Reshaping a helical minibinder against a PAS domain protein

The target was a PAS domain-containing protein. The site was mainly a face of its beta sheet, rich in nonpolar and aromatic side chains and bordered by helices and loops.

Target sequence: MEEVCEQLKPILEESEQAIYVYLDDDHKICNKKFASLLGYSSAMEWSEIQESLLDTCVEDDGSRETLVSAYQNAVESFTGSCIDVTWKKKNGNNVKTKLILVPYIYNNHLFALHFVSKD

Starting binder, 70 residues in three helices: ERKRRRERERRRRRRLALRIIERFGLSEGEYEERTLENLELFRDEIDEKVWEEILRVFKKLFELNEEEEQ

Folding the sequences together gives this model.
């Protein structure tokens, strides 16, 4: 699990896109662009959040429901989605984004890449 | 309590990954093709710049898989 996260980190950092990868609340990573988008000082700070991602970082129940459904489609049907999510920033403000969620399997772990665009 | 919940979630995802591999009969090369098919379903909803970055990221992921096979 940790090995997959370490191998993916450099690939995420090379991108101009805000990206995060979620396997579970203990095994998630992002690049600096995504961390900055939500107002975190580093990718590590965001990754170390132990509380639920949905409760801590997502603004409203509509966005939570949509994100859960898209993630379930990805991991149960290997199906991508393009959705709208409003995030809760560390300072309490929000940011509206379009999220492109794509499933992938690497090293026998199923996960989803999340490509996040402001607005 | 938190540890046990996280361990149960981890086991669930591993079982789901195994079922996806079995259900679709995917080899590592077929992950690439399947991923591209998924992206094409909503290509019109994706900005050109975002699309290019998605493809760049997946190209790197596919190269990483190829290195693991060797």
């Amino acid at each position: 699990m940790e090995e997959v996260c370490e191998q993916l980190k450099p690939i995420l950092e090379e991108s101009e896109q805000a990206i995060y990868v979620y396997l579970d609340d203990d095994h998630k990573i992002c690049n600096k662009k995504f961390a900055s988008l939500l107002g975190y000082s580093s990718a590590m700070e965001w990754s170390e959040i132990q509380e639920s991602l949905l409760d801590t970082c997502v603004e409203d129940d509509g966005s939570r429901e949509t994100l859960v459904s898209a993630y379930q489609n990805a991991v149960e049907s290997f199906t991508g989605s393009c959705i709208d999510v409003t995030w809760k920033k560390k300072n309490g403000n929000n940011v509206k984004t379009k999220l492109i969620l794509v499933p992938y399997i690497y090293n026998n772990h199923l996960f989803a890449l999340h490509f996040v665009s402001k607005d | 309590e938190r540890k046990r919940r996280r361990e149960r979630e981890r086991r669930r995802r591993r079982r789901l990954a195994l079922r996806i591999i079995e259900r679709f009969g995917l080899s590592e090369g077929e992950y690439e093709e399947r991923t591209l098919e998924n992206l094409e379903l909503f290509r019109d909803e994706i900005d050109e710049k975002v699309w290019e970055e998605i493809l760049r990221v997946f190209k790197k992921l596919f190269e990483l898989n190829e290195e693991e096979e060797q």

Every structure and binding outcome here was predicted, and none was measured. Each step applied several swaps to the working design, the best so far, and was judged against it. Only favorable steps were carried forward.

The first step put glycine in place of the binder's Arg13 and arginine in place of Lys60, and was computed to be neutral. Glycine gave up a hydrogen bond to the target's Leu23 backbone. Arginine, positive like lysine, kept the salt bridge to the target's Glu14 and the packing against Ile11.

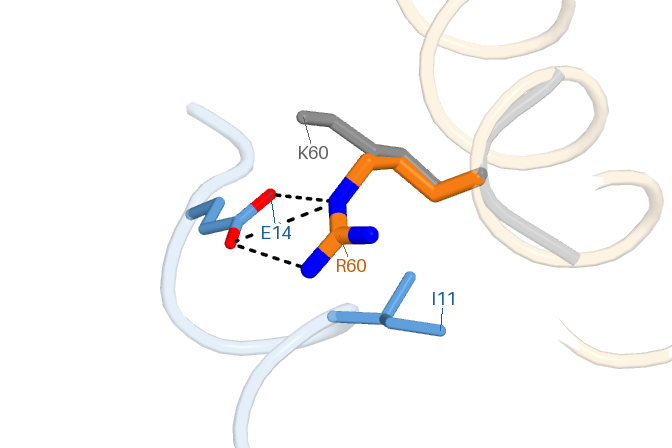
Arginine in place of Lys60 beside the target's Ile11 and Glu14, with the old side chain gray, the new one orange and target residues blue. Here and below, any dashes link polar atoms that lie close in one sampled model; the text counts only contacts that most of the models share.

Leucine in place of Phe42, valine in place of Ile54 and tyrosine in place of Phe58 also came out even. Both smaller side chains lost the target's Ile100, while Tyr58 kept its ring contacts and added a hydrogen bond to the target's Val102 backbone. Gains and losses may have cancelled.

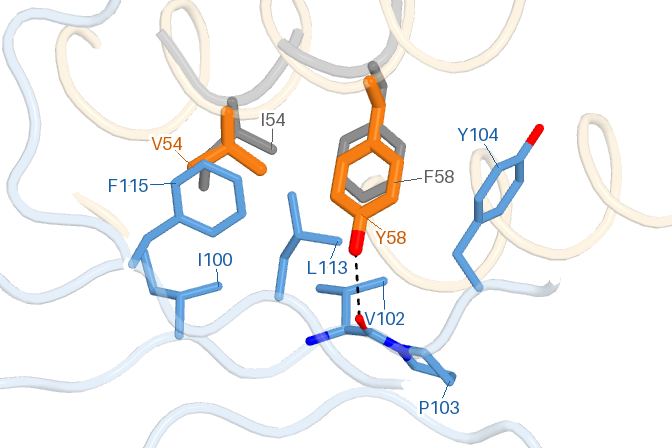
Tyrosine in place of Phe58 and valine in place of Ile54, with the target's Ile100, Val102, Tyr104, Leu113 and Phe115.

With phenylalanine in place of Tyr31 and methionine in place of Leu61, the prediction hardly moved. Phe31 added the target's Phe78 to its contact with Ile105. In helix 3, Met61 stayed on the target's Tyr104 but traded Ile11 and Leu113 for Leu8 and Phe111, one nonpolar surface for another.

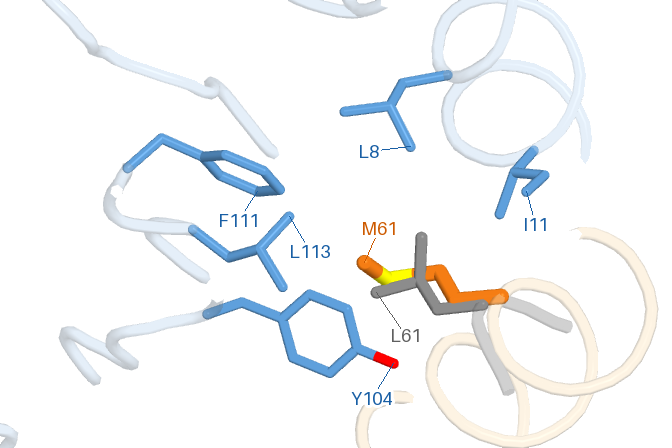
Methionine in place of Leu61, among the target's Leu8, Ile11, Tyr104, Phe111 and Leu113.

Next came lysine in place of Arg6, tyrosine in place of Phe24 and threonine in place of Phe62, computed to be neutral. The salt bridge to the target's Asp26 disappeared, Tyr24 left Ser77, and Thr62 only grazed Tyr104. New packing elsewhere, including the binder's Val57 against the target's Ile19, may have compensated.

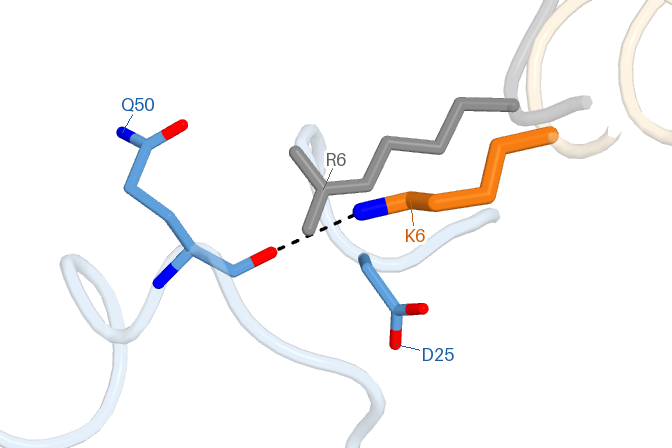
Lysine in place of Arg6 near the target's Asp25 and Gln50, with the old binder overlaid on the new pose.

Lysine in place of Arg6, phenylalanine in place of Tyr31 and threonine in place of Val57 made no real difference. Lys6 had no lasting contact, suggesting that this end of helix 1 mattered little. Phe31 again reached the target's Phe78. Thr57, shaped like valine but carrying a hydroxyl, stayed on the target's Phe115 and hydrogen-bonded to Ser15.

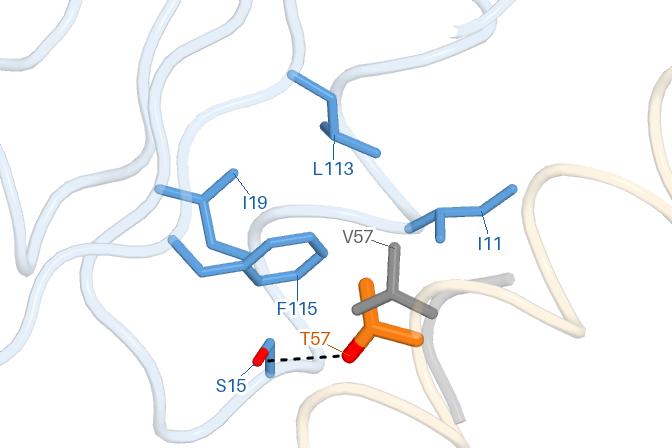
Threonine in place of Val57, with the target's Ile11, Ser15, Ile19, Leu113 and Phe115.

Isoleucine in place of Arg12, valine in place of Thr35 and aspartate in place of Glu45 were together computed to be neutral, leaving the starting binder as the working design. Position 12 hardly met the target in either form. Val35 picked up the target's Phe78, and Asp45 preserved a backbone hydrogen bond to Lys98.

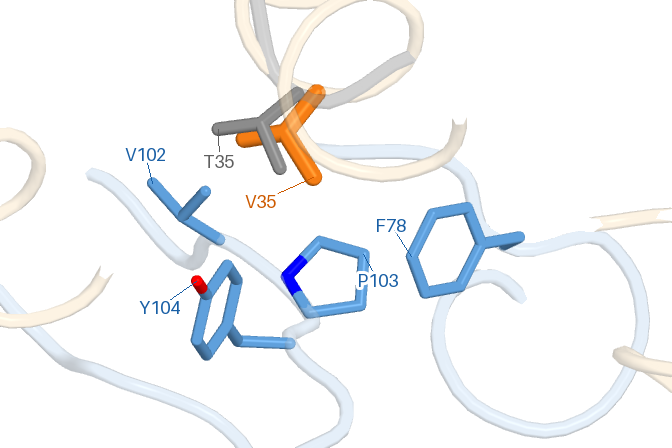
Valine in place of Thr35, beside the target's Phe78, Val102, Pro103 and Tyr104.

Glutamine in place of Asn38, methionine in place of Leu61 and glutamine in place of Asn65 were computed to be favorable, and all three entered the working design. One carbon longer, Gln38 moved its hydrogen bond from the target's Phe78 backbone to that of Gly80 and packed against Phe78, Thr79 and Pro103. Met61 kept leucine's partners, adding the target's Leu8 and a backbone hydrogen bond to Tyr104. Gln65 gained a bond to the target's Ile105 backbone. Extra reach plausibly helped, though no swap was isolated.

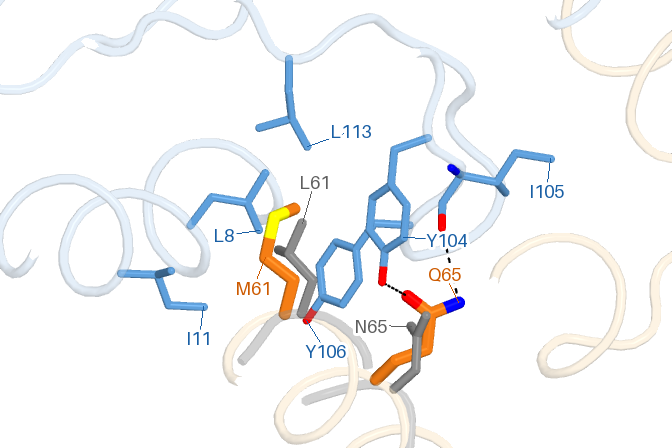
Methionine in place of Leu61 and glutamine in place of Asn65, with the target's Leu8, Ile11, Tyr104, Ile105, Tyr106 and Leu113.

Lysine in place of Arg13, glutamate in place of Arg14 and valine in place of Leu64 were computed to be unfavorable. Lys13 lost the hydrogen bond to the target's Leu23, and position 14 remained marginal. Leu64 had covered the target's Gln7, Ile11 and Tyr106, whereas the shorter valine reached only Ile11. That seemed the likelier cost, since the Leu23 bond had been lost harmlessly before.

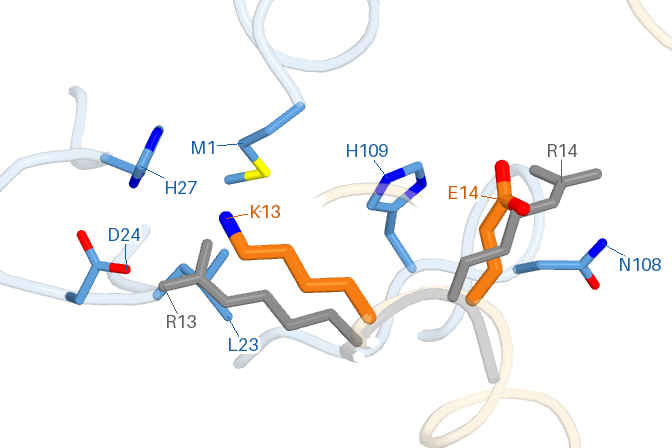
Lysine in place of Arg13 and glutamate in place of Arg14 near the target's Leu23, Asp24, Asn108 and His109, with the old binder overlaid on the new pose.

The calculation was also unfavorable for alanine in place of Arg13, threonine in place of Val50 and methionine in place of Glu53. Ala13 merely touched the target's Leu23. Thr50 took over the hydrogen bond to the target's Ser15, which methionine's side chain could not supply, and Met53 moved to Pro10, Ile11 and Glu14. The binder shifted, perhaps at a double cost: its Phe24 and Gln38 lost the target's Phe78, and its Glu9 approached the like-charged Asp24 of the target.

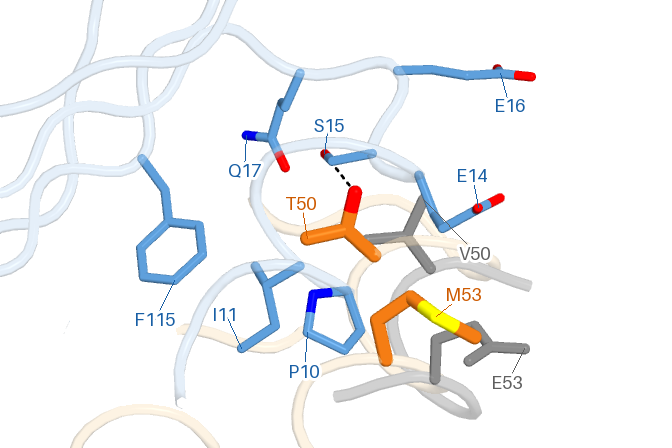
Methionine in place of Glu53 and threonine in place of Val50 near the target's Ile11, Glu14, Ser15 and Phe115, with the old binder overlaid on the new pose.

Tryptophan in place of Ile20, paired with lysine in place of Arg34, was computed to be unfavorable. Lys34 stayed on the target's Phe78, while position 20 moved from Glu76 and Leu110 onto Ser77 and Phe78. The binder's Phe24 lost its own contact with Phe78, so the bulky indole may have crowded out a useful neighbor.

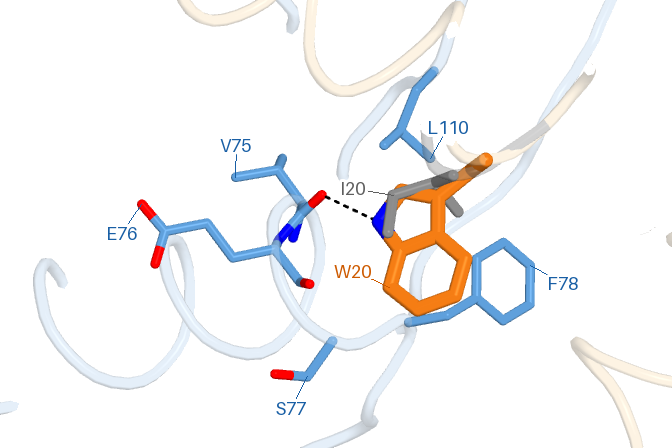
Tryptophan in place of Ile20, with the target's Val75, Glu76, Ser77, Phe78 and Leu110.

Tyrosine in place of Ile21 and asparagine in place of Glu53 gave a favorable prediction, and both were kept. Tyr21 actually lost isoleucine's contacts with the target's Ile105 and Asn108. Asn53 retained the Ser15 hydrogen bond and added one to the target's Glu16 backbone. A neutral amide may have suited a loop flanked by Glu14 and Glu16 better than another acid did. Elsewhere, the binder's Glu45 gained a salt bridge to the target's Lys98.

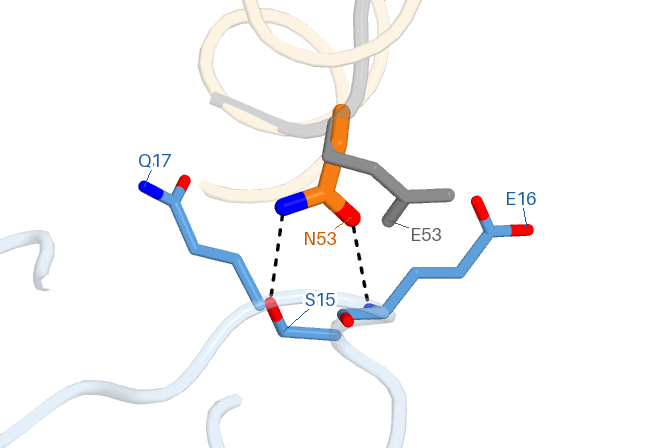
Asparagine in place of Glu53, beside the target's Ser15, Glu16 and Gln17.

Phenylalanine in place of Tyr31, isoleucine in place of Leu39 and leucine in place of Glu45 were computed to be unfavorable. Phe31 behaved as before, and Ile39 stayed on the target's Val102. Leu45 still touched the target's Cys82 but lost both polar links to Lys98. This may have contributed, along with the binder's Leu26 and Gln38 slipping off the target's Phe78.

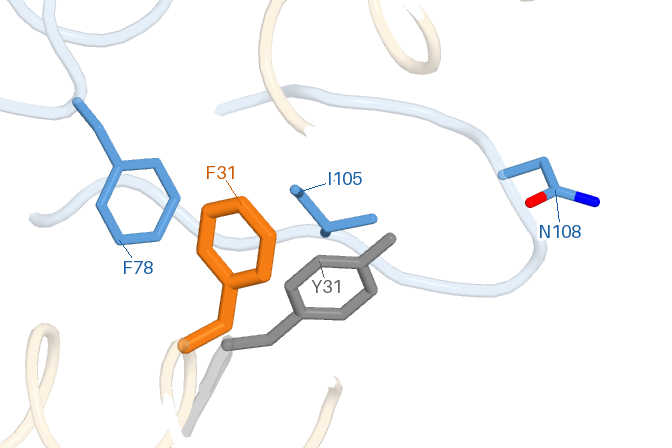
Phenylalanine in place of Tyr31, with the target's Phe78, Ile105 and Asn108.

A strongly unfavorable prediction followed tyrosine in place of Arg13, glutamine in place of Met61 and isoleucine in place of Leu64. The binder shifted, and neither Tyr13 nor Ile64 held a stable contact. Gln61 exchanged packing against the target's Leu8, Ile11, Tyr104 and Leu113 for a hydrogen bond to Gln7. A polar amide and a beta-branched side chain probably fitted this oily patch poorly.

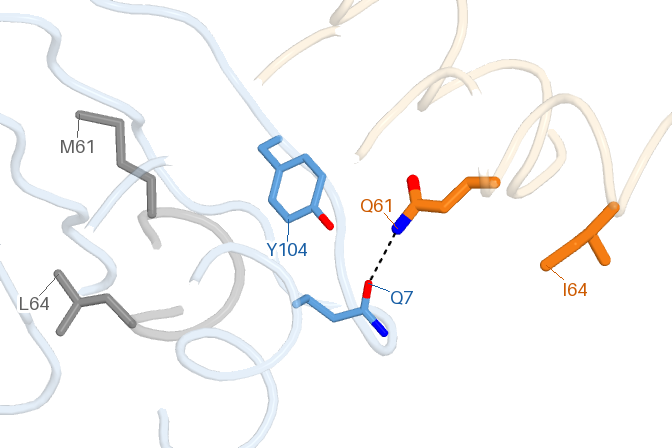
Glutamine in place of Met61 and isoleucine in place of Leu64 near the target's Gln7 and Tyr104, with the old binder overlaid on the new pose.

Arginine in place of Phe24, glutamine in place of Arg34 and methionine in place of Phe42 were computed to be neutral. Gln34 and Met42 preserved their predecessors' contacts, with flexible methionine covering the target's Gly80, Ser81, Cys82 and Ile100. Arg24, however, gave up broad packing around the target's Phe78, and the contacts did not explain why that was tolerated.

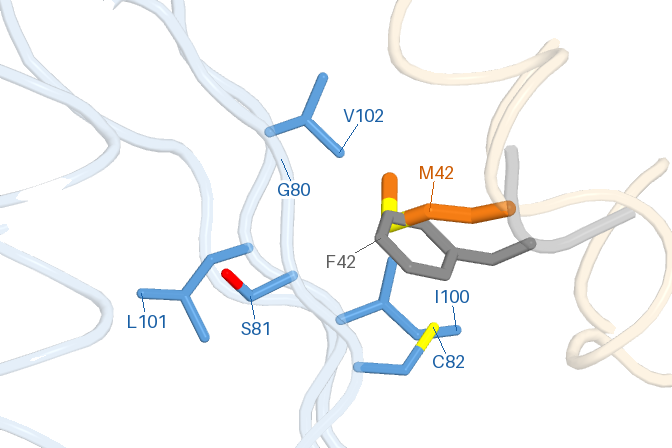
Methionine in place of Phe42, against the target's Gly80, Ser81, Cys82, Ile100, Leu101 and Val102.

Leucine in place of Glu28, glutamine in place of Glu45 and arginine in place of Lys60 were computed to be strongly unfavorable. Leu28 dropped a hydrogen bond to the target's Asn108, and Gln45 lost both links to Lys98. Arg60 reproduced lysine's contacts, so the two glutamate replacements were the likelier causes.

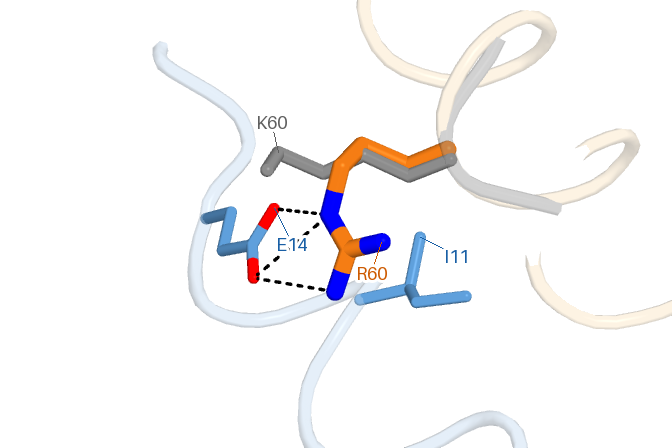
Arginine in place of Lys60, next to the target's Ile11 and Glu14.

For lysine in place of Gln38, leucine in place of Ile54 and tyrosine in place of Leu64, the computed outcome was heavily unfavorable. No reliable binding arrangement emerged, so there were no new contacts to interpret. The old residues had touched the target's Phe78 loop, Phe115 and Ile11 region, respectively, and any of these fits could have been upset.

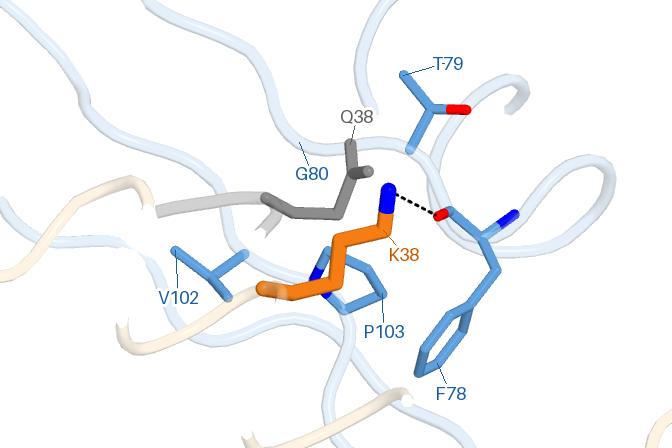
Lysine in place of Gln38, with the target's Phe78, Thr79, Gly80, Val102 and Pro103.

Isoleucine in place of Thr35, glutamate in place of Gln38 and tyrosine in place of Ile54 left the prediction about level. Ile35 traded a hydrogen bond to the target's Pro103 backbone for packing on Phe78 and Tyr104. Glu38, similar in shape to glutamine, kept the Gly80 bond but lost Phe78. Tyr54 stayed on the target's Phe115 and reached Gln17, suggesting room for a ring.

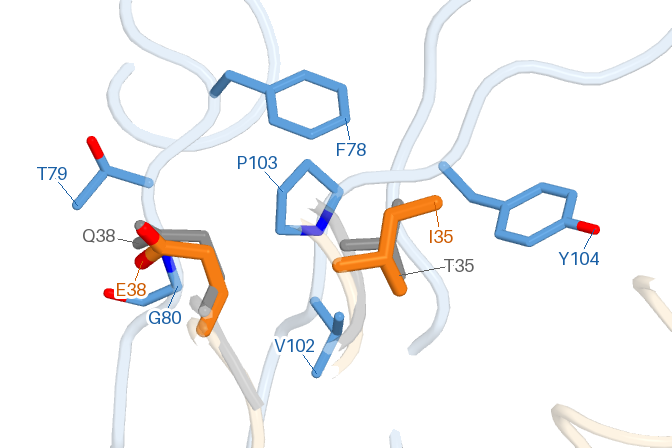
Glutamate in place of Gln38 and isoleucine in place of Thr35, among the target's Phe78, Thr79, Gly80, Pro103 and Tyr104.

Serine in place of Thr35, leucine in place of Phe42 and arginine in place of Lys60 were computed to be favorable and were adopted. Ser35 kept the bond to the target's Pro103 backbone and added packing on Tyr104. Leu42 lost the target's Cys82 and Ile100, while Arg60 held the Glu14 salt bridge. The binder's Glu45 lost its salt bridge and Asn53 its hydrogen bonds, so the contacts did not readily explain the gain.

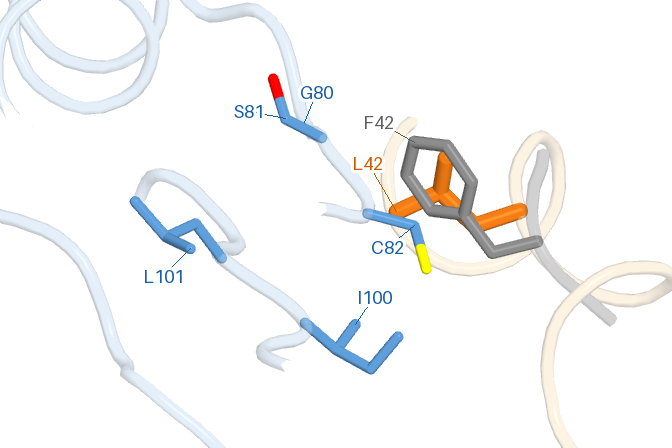
Leucine in place of Phe42, with the target's Gly80, Ser81, Cys82, Ile100 and Leu101.

That step produced the best design, computed to be far more favorable than the start and with a confidently predicted interface. It carried Tyr21, Ser35, Gln38, Leu42, Asn53, Arg60, Met61 and Gln65.

Final sequence: ERKRRRERERRRRRRLALRIYERFGLSEGEYEERSLEQLELLRDEIDEKVWENILRVFKRMFELQEEEEQ

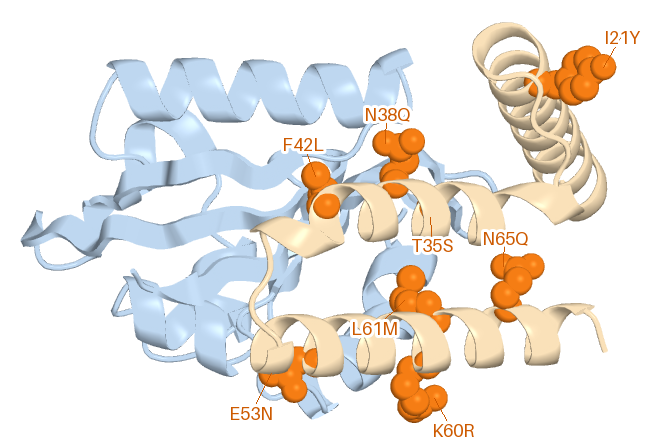
The whole final complex, with the target pale blue, the binder pale orange and side chains that differ from the start as orange spheres.

For this target, the predictions favored a nonpolar face on binder helix 3: Ile54, Val57 and Phe58 over the target's Phe115 and its sheet neighbors, with Met61 and Leu64 around Ile11. At the margins, they favored arginine or lysine at 60 facing the target's Glu14, and the neutral amides Asn53 and Gln65, although neither amide had a listed partner in the final model. On helix 2, they favored a small hydroxyl at 35 and glutamine at 38 to meet the target's backbone at Pro103 and Gly80, a nonpolar residue at 42, and an acid at 45 near Lys98.

The predictions argued against replacing the binder's Leu64 or the acids at 28 and 45, and against glutamine at 61, lysine at 38, methionine at 53 or tryptophan at 20. Since swaps always came in groups, these were patterns across designs, and no single residue's effect was established.